The starting design is a nanobody directed at a mitochondrial import inner membrane translocase subunit from Lolium, and it lies across the target's helices. Everything said here about structure and binding comes from computed predictions, not measurements.

Target: MDASGVNPRLLALIEEEKRKVIANEIIAKLTDTCWDKCITGSIGSSFSNSEVACLSNCAARFAELKMHIMQQFQKR

Starting nanobody: QVQLQESGGGLVQAGGSLRLSCAASGRTDGILLSGWYRQAPGKERELVATITPRSVTDYADSVRGRFTIARDNAKNTVYLQMNSLNPEDTAVYYCNALSFDADDVKIINYWGQGTQVTVSS

Co-folded model of the target and the binder:
């Protein structure tokens, strides 16, 4: 423990886990929205070309979202 | 597609409190993360607090313990309760929403026009 009675390693772990929880919630919402947008019919043995293109476009948004989240937490 | 309107700013003495409101309208179902930023004269805009749709919150170190972010889903409104204010909190406070537009498949940041908070000694 440091002089204040607070364990710095525990504090850092708690903050890291909170950031993971936030990121997971945001990613889950994007995933659900993309699935609903892209998958409009029954799923057979494979996805159609239009479904693949739609899902690929959404996957690019995950990378953008990750960058936004990293920038937000970096500026704390 | 999303409009954000801040209110609740003003002049307050050091040690006082203010509550900011950010009402969202338009296509709010795509909001992924809401937050408050502030910009003091001559400084860069800095993050103050964020809240997820499921109310997971995060705060800048400079405000942790003094400010509380909350949401009212029925009103599409995010609040920032600011307690124990000091002159260093003087800034224009901006509401922000990071949103996903499913129709255009885009990630978009929306900003309000800002509300002035002035803390006198």
């Amino acid at each position: 423990m440091d002089a204040s009675g607070v364990n710095p390693r525990l504090l850092a772990l708690i903050e890291e886990e909170k950031r993971k929880v936030i990121a997971n919630e945001i990613i889950a919402k994007l995933t659900d929205t993309c699935w609903d947008k892209c998958i409009t019919g029954s799923i057979g043995s494979s996805f159609s070309n239009s479904e693949v293109a739609c899902l690929s476009n959404c996957a690019a948004r995950f990378a953008e979202l990750k960058m936004h989240i990293m920038q937000q937490f970096q500026k704390r | 597609q999303v409009q954000l309107q801040e209110s609740g700013g003003g002049l307050v003495q050091a040690g006082g409190s203010l509550r900011l409101s950010c009402a969202a309208s338009g296509r709010t179902d795509g909001i992924l993360l809401s937050g408050w930023y502030r910009q003091a004269p001559g400084k860069e805009r800095e993050l103050v607090a964020t809240i997820t749709p499921r109310s997971v919150t995060d705060y800048a170190d400079s405000v942790r313990g003094r400010f509380t972010i909350a949401r009212d889903n029925a009103k599409n409104t995010v609040y920032l309760q600011m307690n124990s204010l000091n002159p260093e909190d003087t800034a224009v406070y901006y509401c922000n929403a990071l949103s996903f537009d499913a129709d255009d498949v885009k990630i978009i940041n929306y900003w309000g026009q800002g509300t002035q908070v002035t803390v006198s000694s």

Residues are numbered sequentially along each chain, without an antibody numbering scheme. The binder's CDR1 residues Leu32 and Leu33 rest against target Ile26, while CDR2 covers target Ile22 and hydrogen-bonds to Glu25. In CDR3, Phe100, Val105 and Ile107 gather around target Arg61. Every substitution is in the binder, and each variant is compared with the baseline, the best design up to that point.

Are I31Y and A102E together likely to strengthen binding? No, they probably weaken it greatly. Binder Ile31 only grazes target Lys29, as Ala102 does target Thr33 and Lys37. The larger replacements may not fit these margins, but the variant cannot be placed reliably, so its contacts offer no explanation.

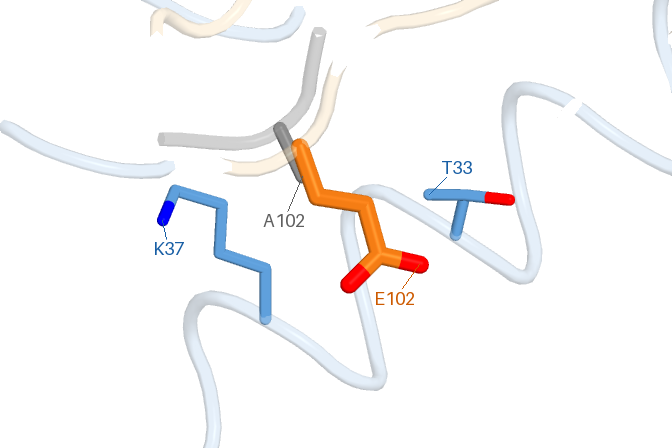
A102E beside target Thr33 and Lys37, with the old side chain gray, the new one orange and target residues blue. Here and below, any dashes link polar atoms that lie close in one sampled model; the text follows the consensus of the predictions, so the two can differ.

Assuming the V56M, D103E variant were built, would it be expected to beat the baseline at binding? Probably not; they'd be even. Binder Met56 leans on target Ile22 as valine does, and Glu103, like aspartate, only brushes target Lys37. The longer side chains appear to add little here, and neither is kept.

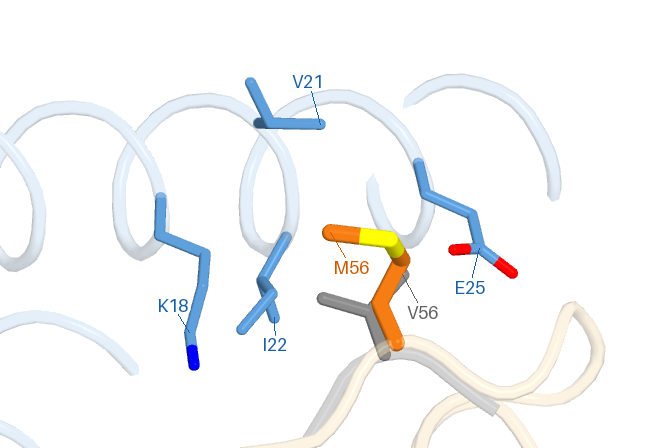
V56M with target Lys18, Val21, Ile22 and Glu25.

What's the predicted binding outcome of T52G with V105W? An improvement, so both enter the baseline. Gly52 gives up threonine's packing and hydrogen bond at target Glu25, but neighboring binder Pro53 settles against Glu25 and Ile26. Trp105 keeps valine's contacts with target Asn57, Cys58 and Arg61, reaches Lys37 and Cys54, and adds a backbone hydrogen bond to Arg61. A broad ring plausibly covers this patch better, though either substitution could contribute.

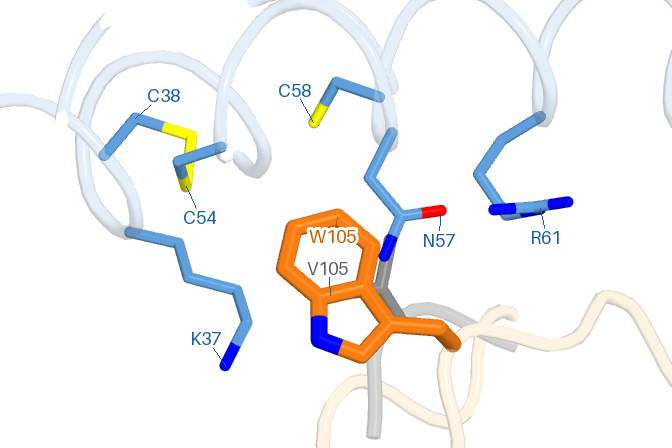
V105W among target Lys37, Cys54, Asn57, Cys58 and Arg61.

Are P53Y and I107A likely to strengthen binding? No, they probably weaken it sharply. Tyr53 retains target Lys29 but loses proline's contacts with Glu25 and Ile26. Binder Ile107 lies along target Arg61, Glu64, Leu65 and His68, whereas alanine scarcely reaches Leu65. Lost packing in both loops is a likely cause.

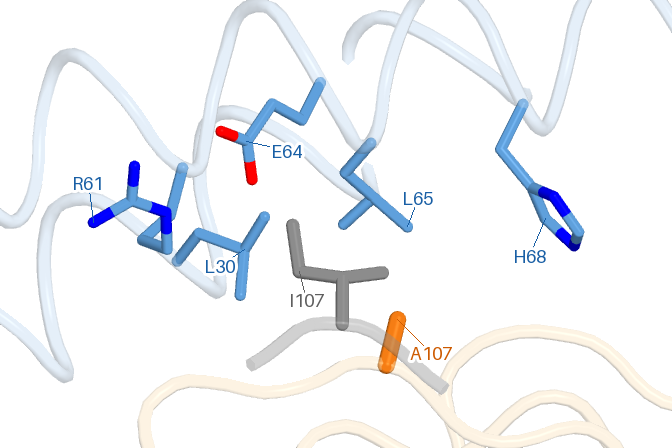
I107A with target Arg61, Glu64, Leu65 and His68.

If built, would the L33D, V56A, L98M variant be expected to outbind the baseline? Probably not; it would fall far short. Asp33 puts a charge against hydrophobic target Ile26, which is usually costly. Ala56 no longer reaches target Lys18, Met98 loses leucine's contact with target His68, and binder Tyr37 loses its hydrogen bond to target Gln72. Any of these could matter.

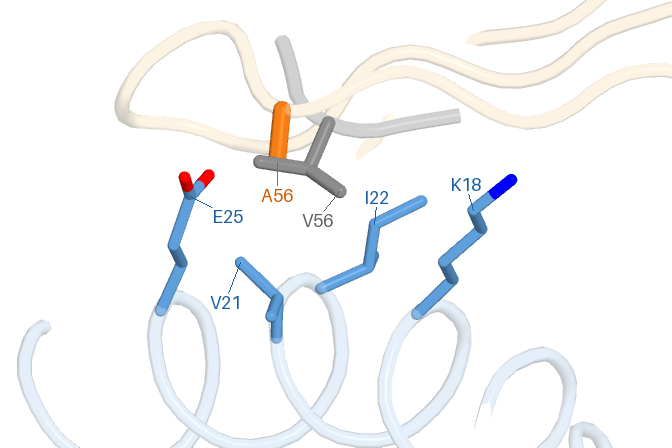
V56A beside target Lys18, Val21, Ile22 and Glu25.

What's the expected effect of P53L with F100W on binding? A large reduction. Trp100 meets the same target residues as phenylalanine, Leu30, Thr33 and Arg61, so its bulk brings no new partner. Leu53 loses target Ile26, as does binder Leu33, suggesting a poorer fit on that helix.

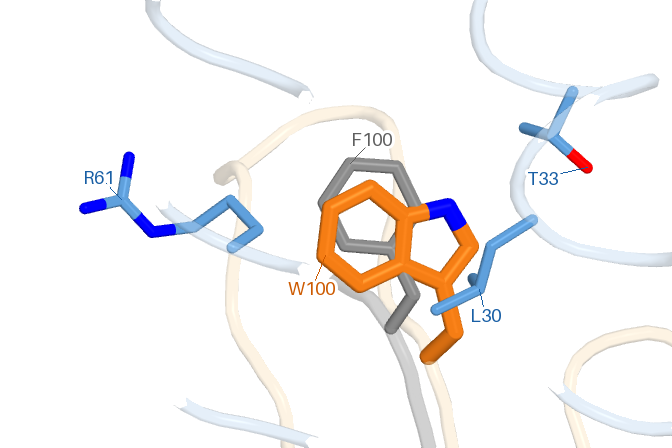
F100W against target Leu30, Thr33 and Arg61.

Is P53G with S55E likely to tighten binding? No, it probably loosens it considerably. Gly53 makes a backbone hydrogen bond to target Glu25 but lacks proline's packing, and may leave the loop more flexible. Glu55 remains at the fringe, as serine does, while bringing a like charge near target Glu25.

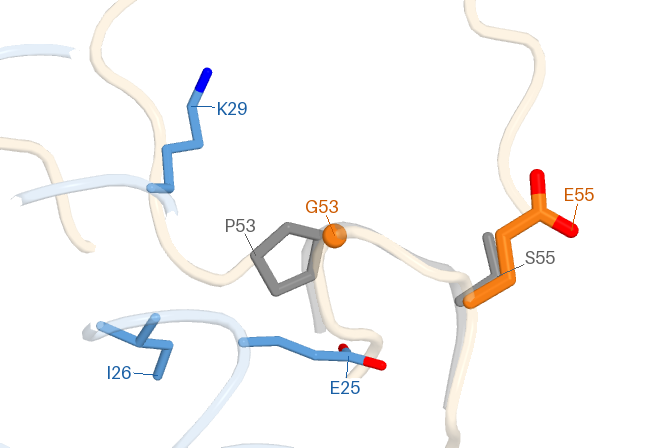
P53G and S55E near target Glu25, Ile26 and Lys29.

Is a variant carrying T57I, N96L and F100M predicted to bind better than the baseline? No; it would probably trail by a wide margin. Binder Thr57 and Asn96 have only glancing contacts, while Phe100 sits against target Leu30, Thr33 and Arg61. No dependable placement emerges for the variant, leaving the cause unresolved.

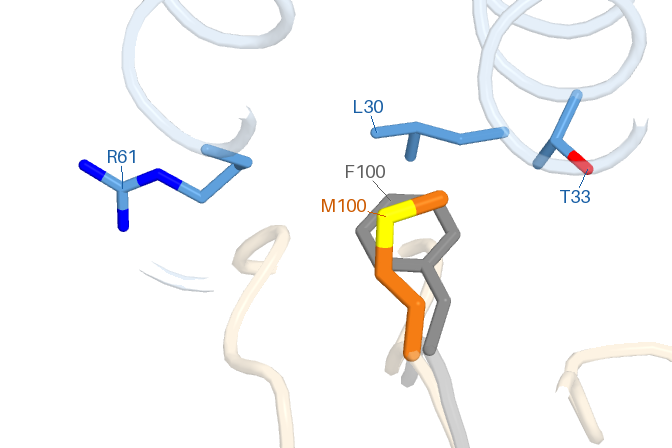
F100M with target Leu30, Thr33 and Arg61.

What's the predicted binding outcome of V56L, F100T and N109D? A steep reduction. Leu56 loses valine's packing along the target helix from Lys18 to Glu25. The small, polar Thr100 holds only target Leu30, and Asp109 keeps asparagine's hydrogen bond to target His68 but drops the one to Gln72. New salt bridges elsewhere apparently cannot compensate.

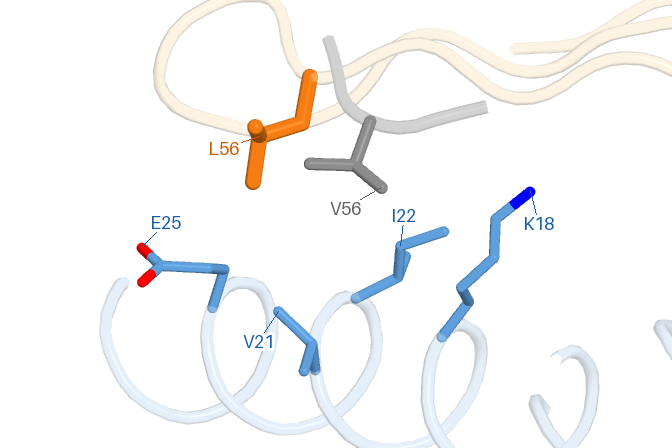
V56L beside target Lys18, Val21, Ile22 and Glu25.

Are G30D, V56M and D58L likely to strengthen binding? Yes, likely, and all three are carried forward. Asp30 forms a salt bridge with target Lys37, where glycine has no lasting contact. Leu58 surrenders aspartate's salt bridge with target Arg19, but removes a like charge near Glu15 and nestles against Lys18, Arg19 and Phe73. Met56 keeps most of valine's packing and adds a backbone hydrogen bond to target Glu25. Since V56M gave no gain in its earlier pairing, the other substitutions may matter more.

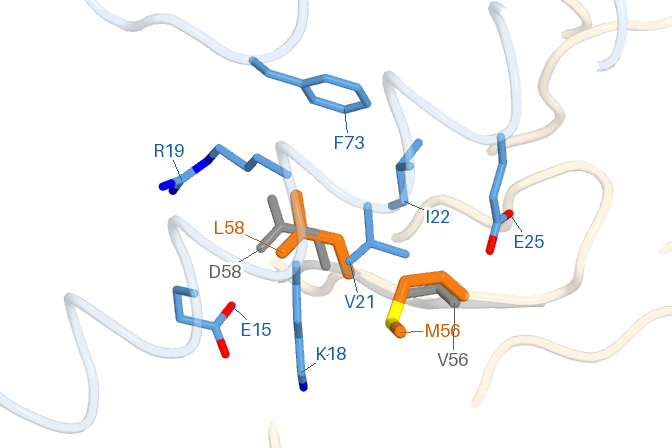
V56M and D58L with target Glu15, Lys18, Arg19, Ile22, Glu25 and Phe73.

Assuming the I31L, A102V variant were built, would it be expected to beat the baseline? Probably not; it would fall short. Leu31 stays as marginal at target Lys29 as isoleucine. Val102 adds target Thr33 to alanine's contact with Lys37, but binder Asp30 and Phe100 both lose that lysine. The larger side chain may crowd its neighbors.

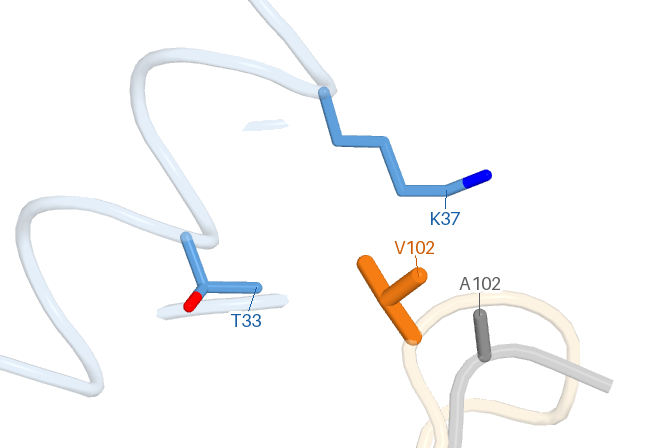
A102V next to target Thr33 and Lys37.

What's the expected binding outcome of G52P with T57Y? A large reduction. Pro52 gains contact with target Ile22 and Glu25, while Tyr57, like threonine, stays peripheral. However, binder Met56 loses its hold on those same target residues, and the Asp30 salt bridge disappears. Proline may force an unsuitable loop shape.

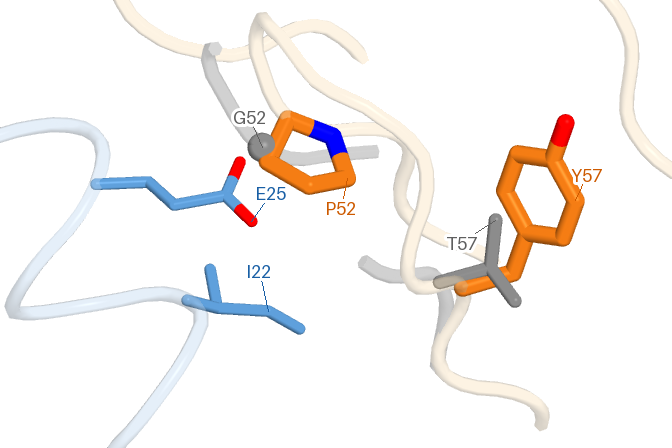
G52P and T57Y near target Ile22 and Glu25.

Are R54Y, L98V and I107D likely to improve binding? No, they probably impair it severely. In the baseline, binder Arg54 engages target Glu25, Leu98 meets target His68, and Ile107 lies against target Leu30 and Glu64, among others. Aspartate there would put a negative charge beside an acidic residue, but the variant's position is too uncertain to confirm this explanation.

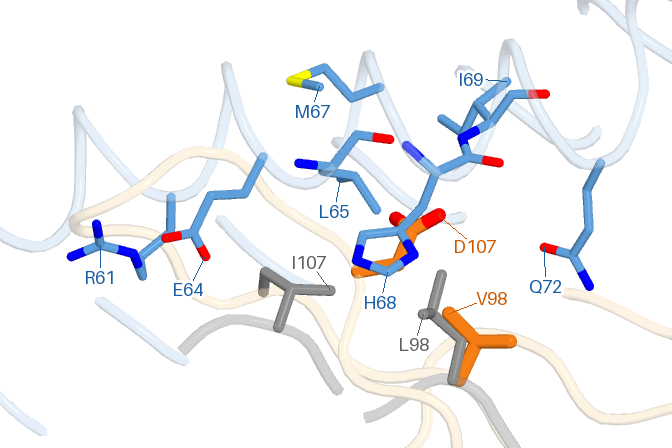
I107D and L98V, laid onto the earlier design's pose, with target Arg61, Glu64, Leu65, His68 and Gln72.

Is the G52T, L58N variant predicted to outbind the baseline? No; it would probably be weaker. Thr52 recovers its hydrogen bond to target Glu25, but binder Pro53 loses contact there. Asn58 keeps target Phe73 while losing Lys18 and Arg19, whose long carbon chains probably suit leucine better. The Asp30 salt bridge also goes.

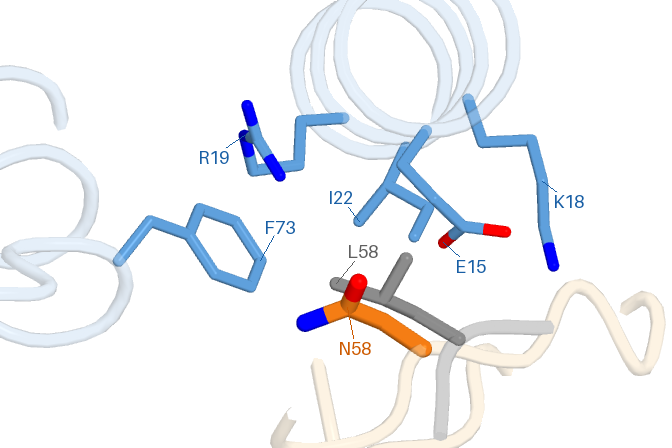
L58N among target Lys18, Arg19 and Phe73.

What's the predicted effect of P53V with F100M on binding? A large reduction. Val53 keeps only target Glu25, losing Ile26 and Lys29, and Met100 loses target Thr33 and Lys37. Every replacement of Pro53 so far accompanies a steep decline, which hints that its ring matters, although none is tested alone.

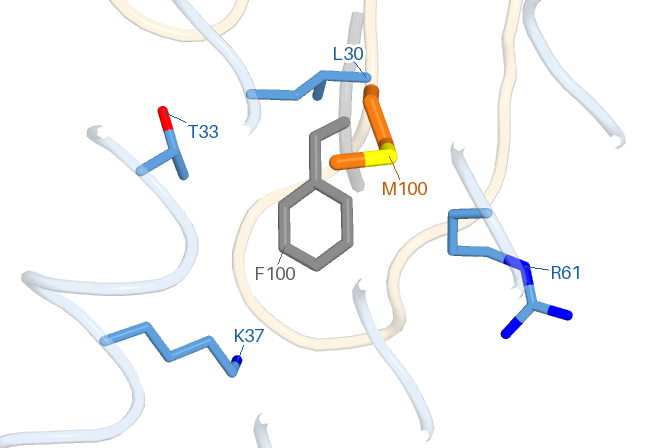
F100M beside target Leu30, Thr33, Lys37 and Arg61.

Are F100L and D104Q likely to strengthen binding? Yes, likely, and both join the baseline. Leu100 keeps target Leu30, Lys37 and Arg61 but gives up Thr33, so an aromatic ring seems unnecessary. Binder position 104 has no stable contact before or after, though it sheds a negative charge. The contacts do not explain the gain.

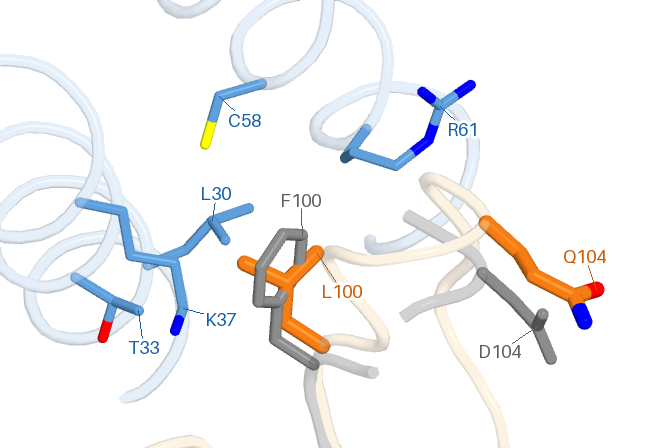
F100L and D104Q with target Leu30, Thr33, Lys37 and Arg61.

If built, would the L33I, L98I variant be expected to beat the baseline at binding? Probably not; it would fall far short. Ile33 keeps target Ile26 and adds Phe73, but Ile98 merely skims target His68. Binder Asp29 and Asp30 lose their bonds to target Lys29 and Lys37. Moving the side-chain branch closer to the backbone may be enough to shift the loops.

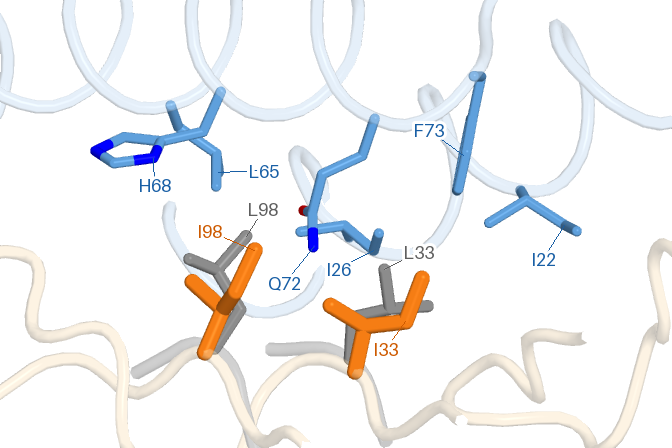
L33I and L98I among target Ile26, Leu65, His68, Gln72 and Phe73.

What's the predicted binding outcome of R54Q with S55T? No meaningful shift, so neither is kept. Gln54 preserves arginine's packing and backbone hydrogen bond at target Glu25, suggesting that the positive charge is dispensable. Thr55 adds a backbone hydrogen bond to the same residue without evident benefit.

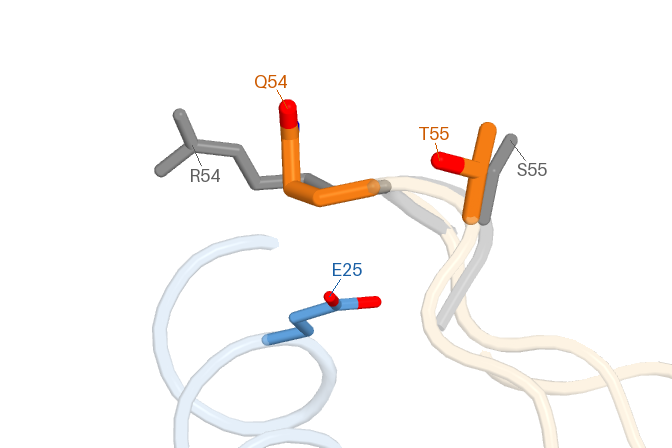
R54Q and S55T beside target Glu25.

The best design overall carries G30D, T52G, V56M, D58L, F100L, D104Q and V105W. It is predicted to bind far better than the starting nanobody, and its interface is modelled with confidence.

Final nanobody: QVQLQESGGGLVQAGGSLRLSCAASGRTDDILLSGWYRQAPGKERELVATIGPRSMTLYADSVRGRFTIARDNAKNTVYLQMNSLNPEDTAVYYCNALSLDADQWKIINYWGQGTQVTVSS

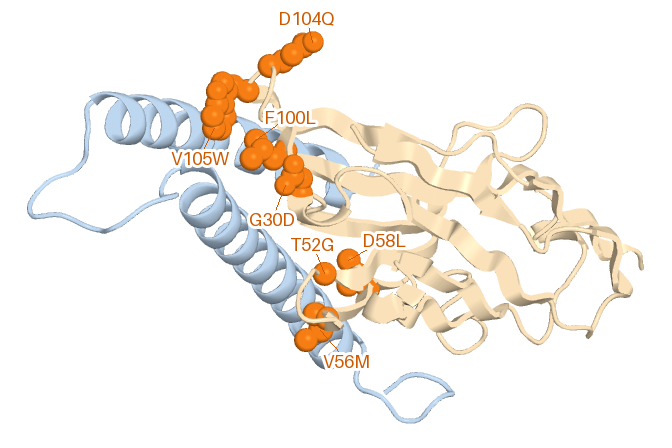
The final complex, with the target pale blue, the binder pale orange and side chains that differ from the start as orange spheres.

For this target, the predictions favor well-fitted hydrophobic side chains, even beside charged residues. In CDR3, that means a broad aromatic at 105 over target Cys54, Cys58 and Arg61, isoleucine at 107 along target Arg61 to His68, and leucines at 98 and 100 against target His68 and Leu30, respectively. In CDR2, they favor glycine at 52, proline at 53 against target Glu25 and Ile26, methionine or valine at 56 over target Ile22, and leucine at 58 near target Phe73. In CDR1, leucine at 33 covers target Ile26 and aspartate at 30 pairs with target Lys37, while framework Tyr37 and Arg64 bond to target Gln72 and Glu15.

The predictions argue against replacing binder Pro53, shrinking or charging Ile107, altering Leu33 or Leu98, and enlarging Ala102, whereas positions 54 and 55 appear to tolerate mild polar changes. Because substitutions always come in groups here, each preference is an inference from combined effects.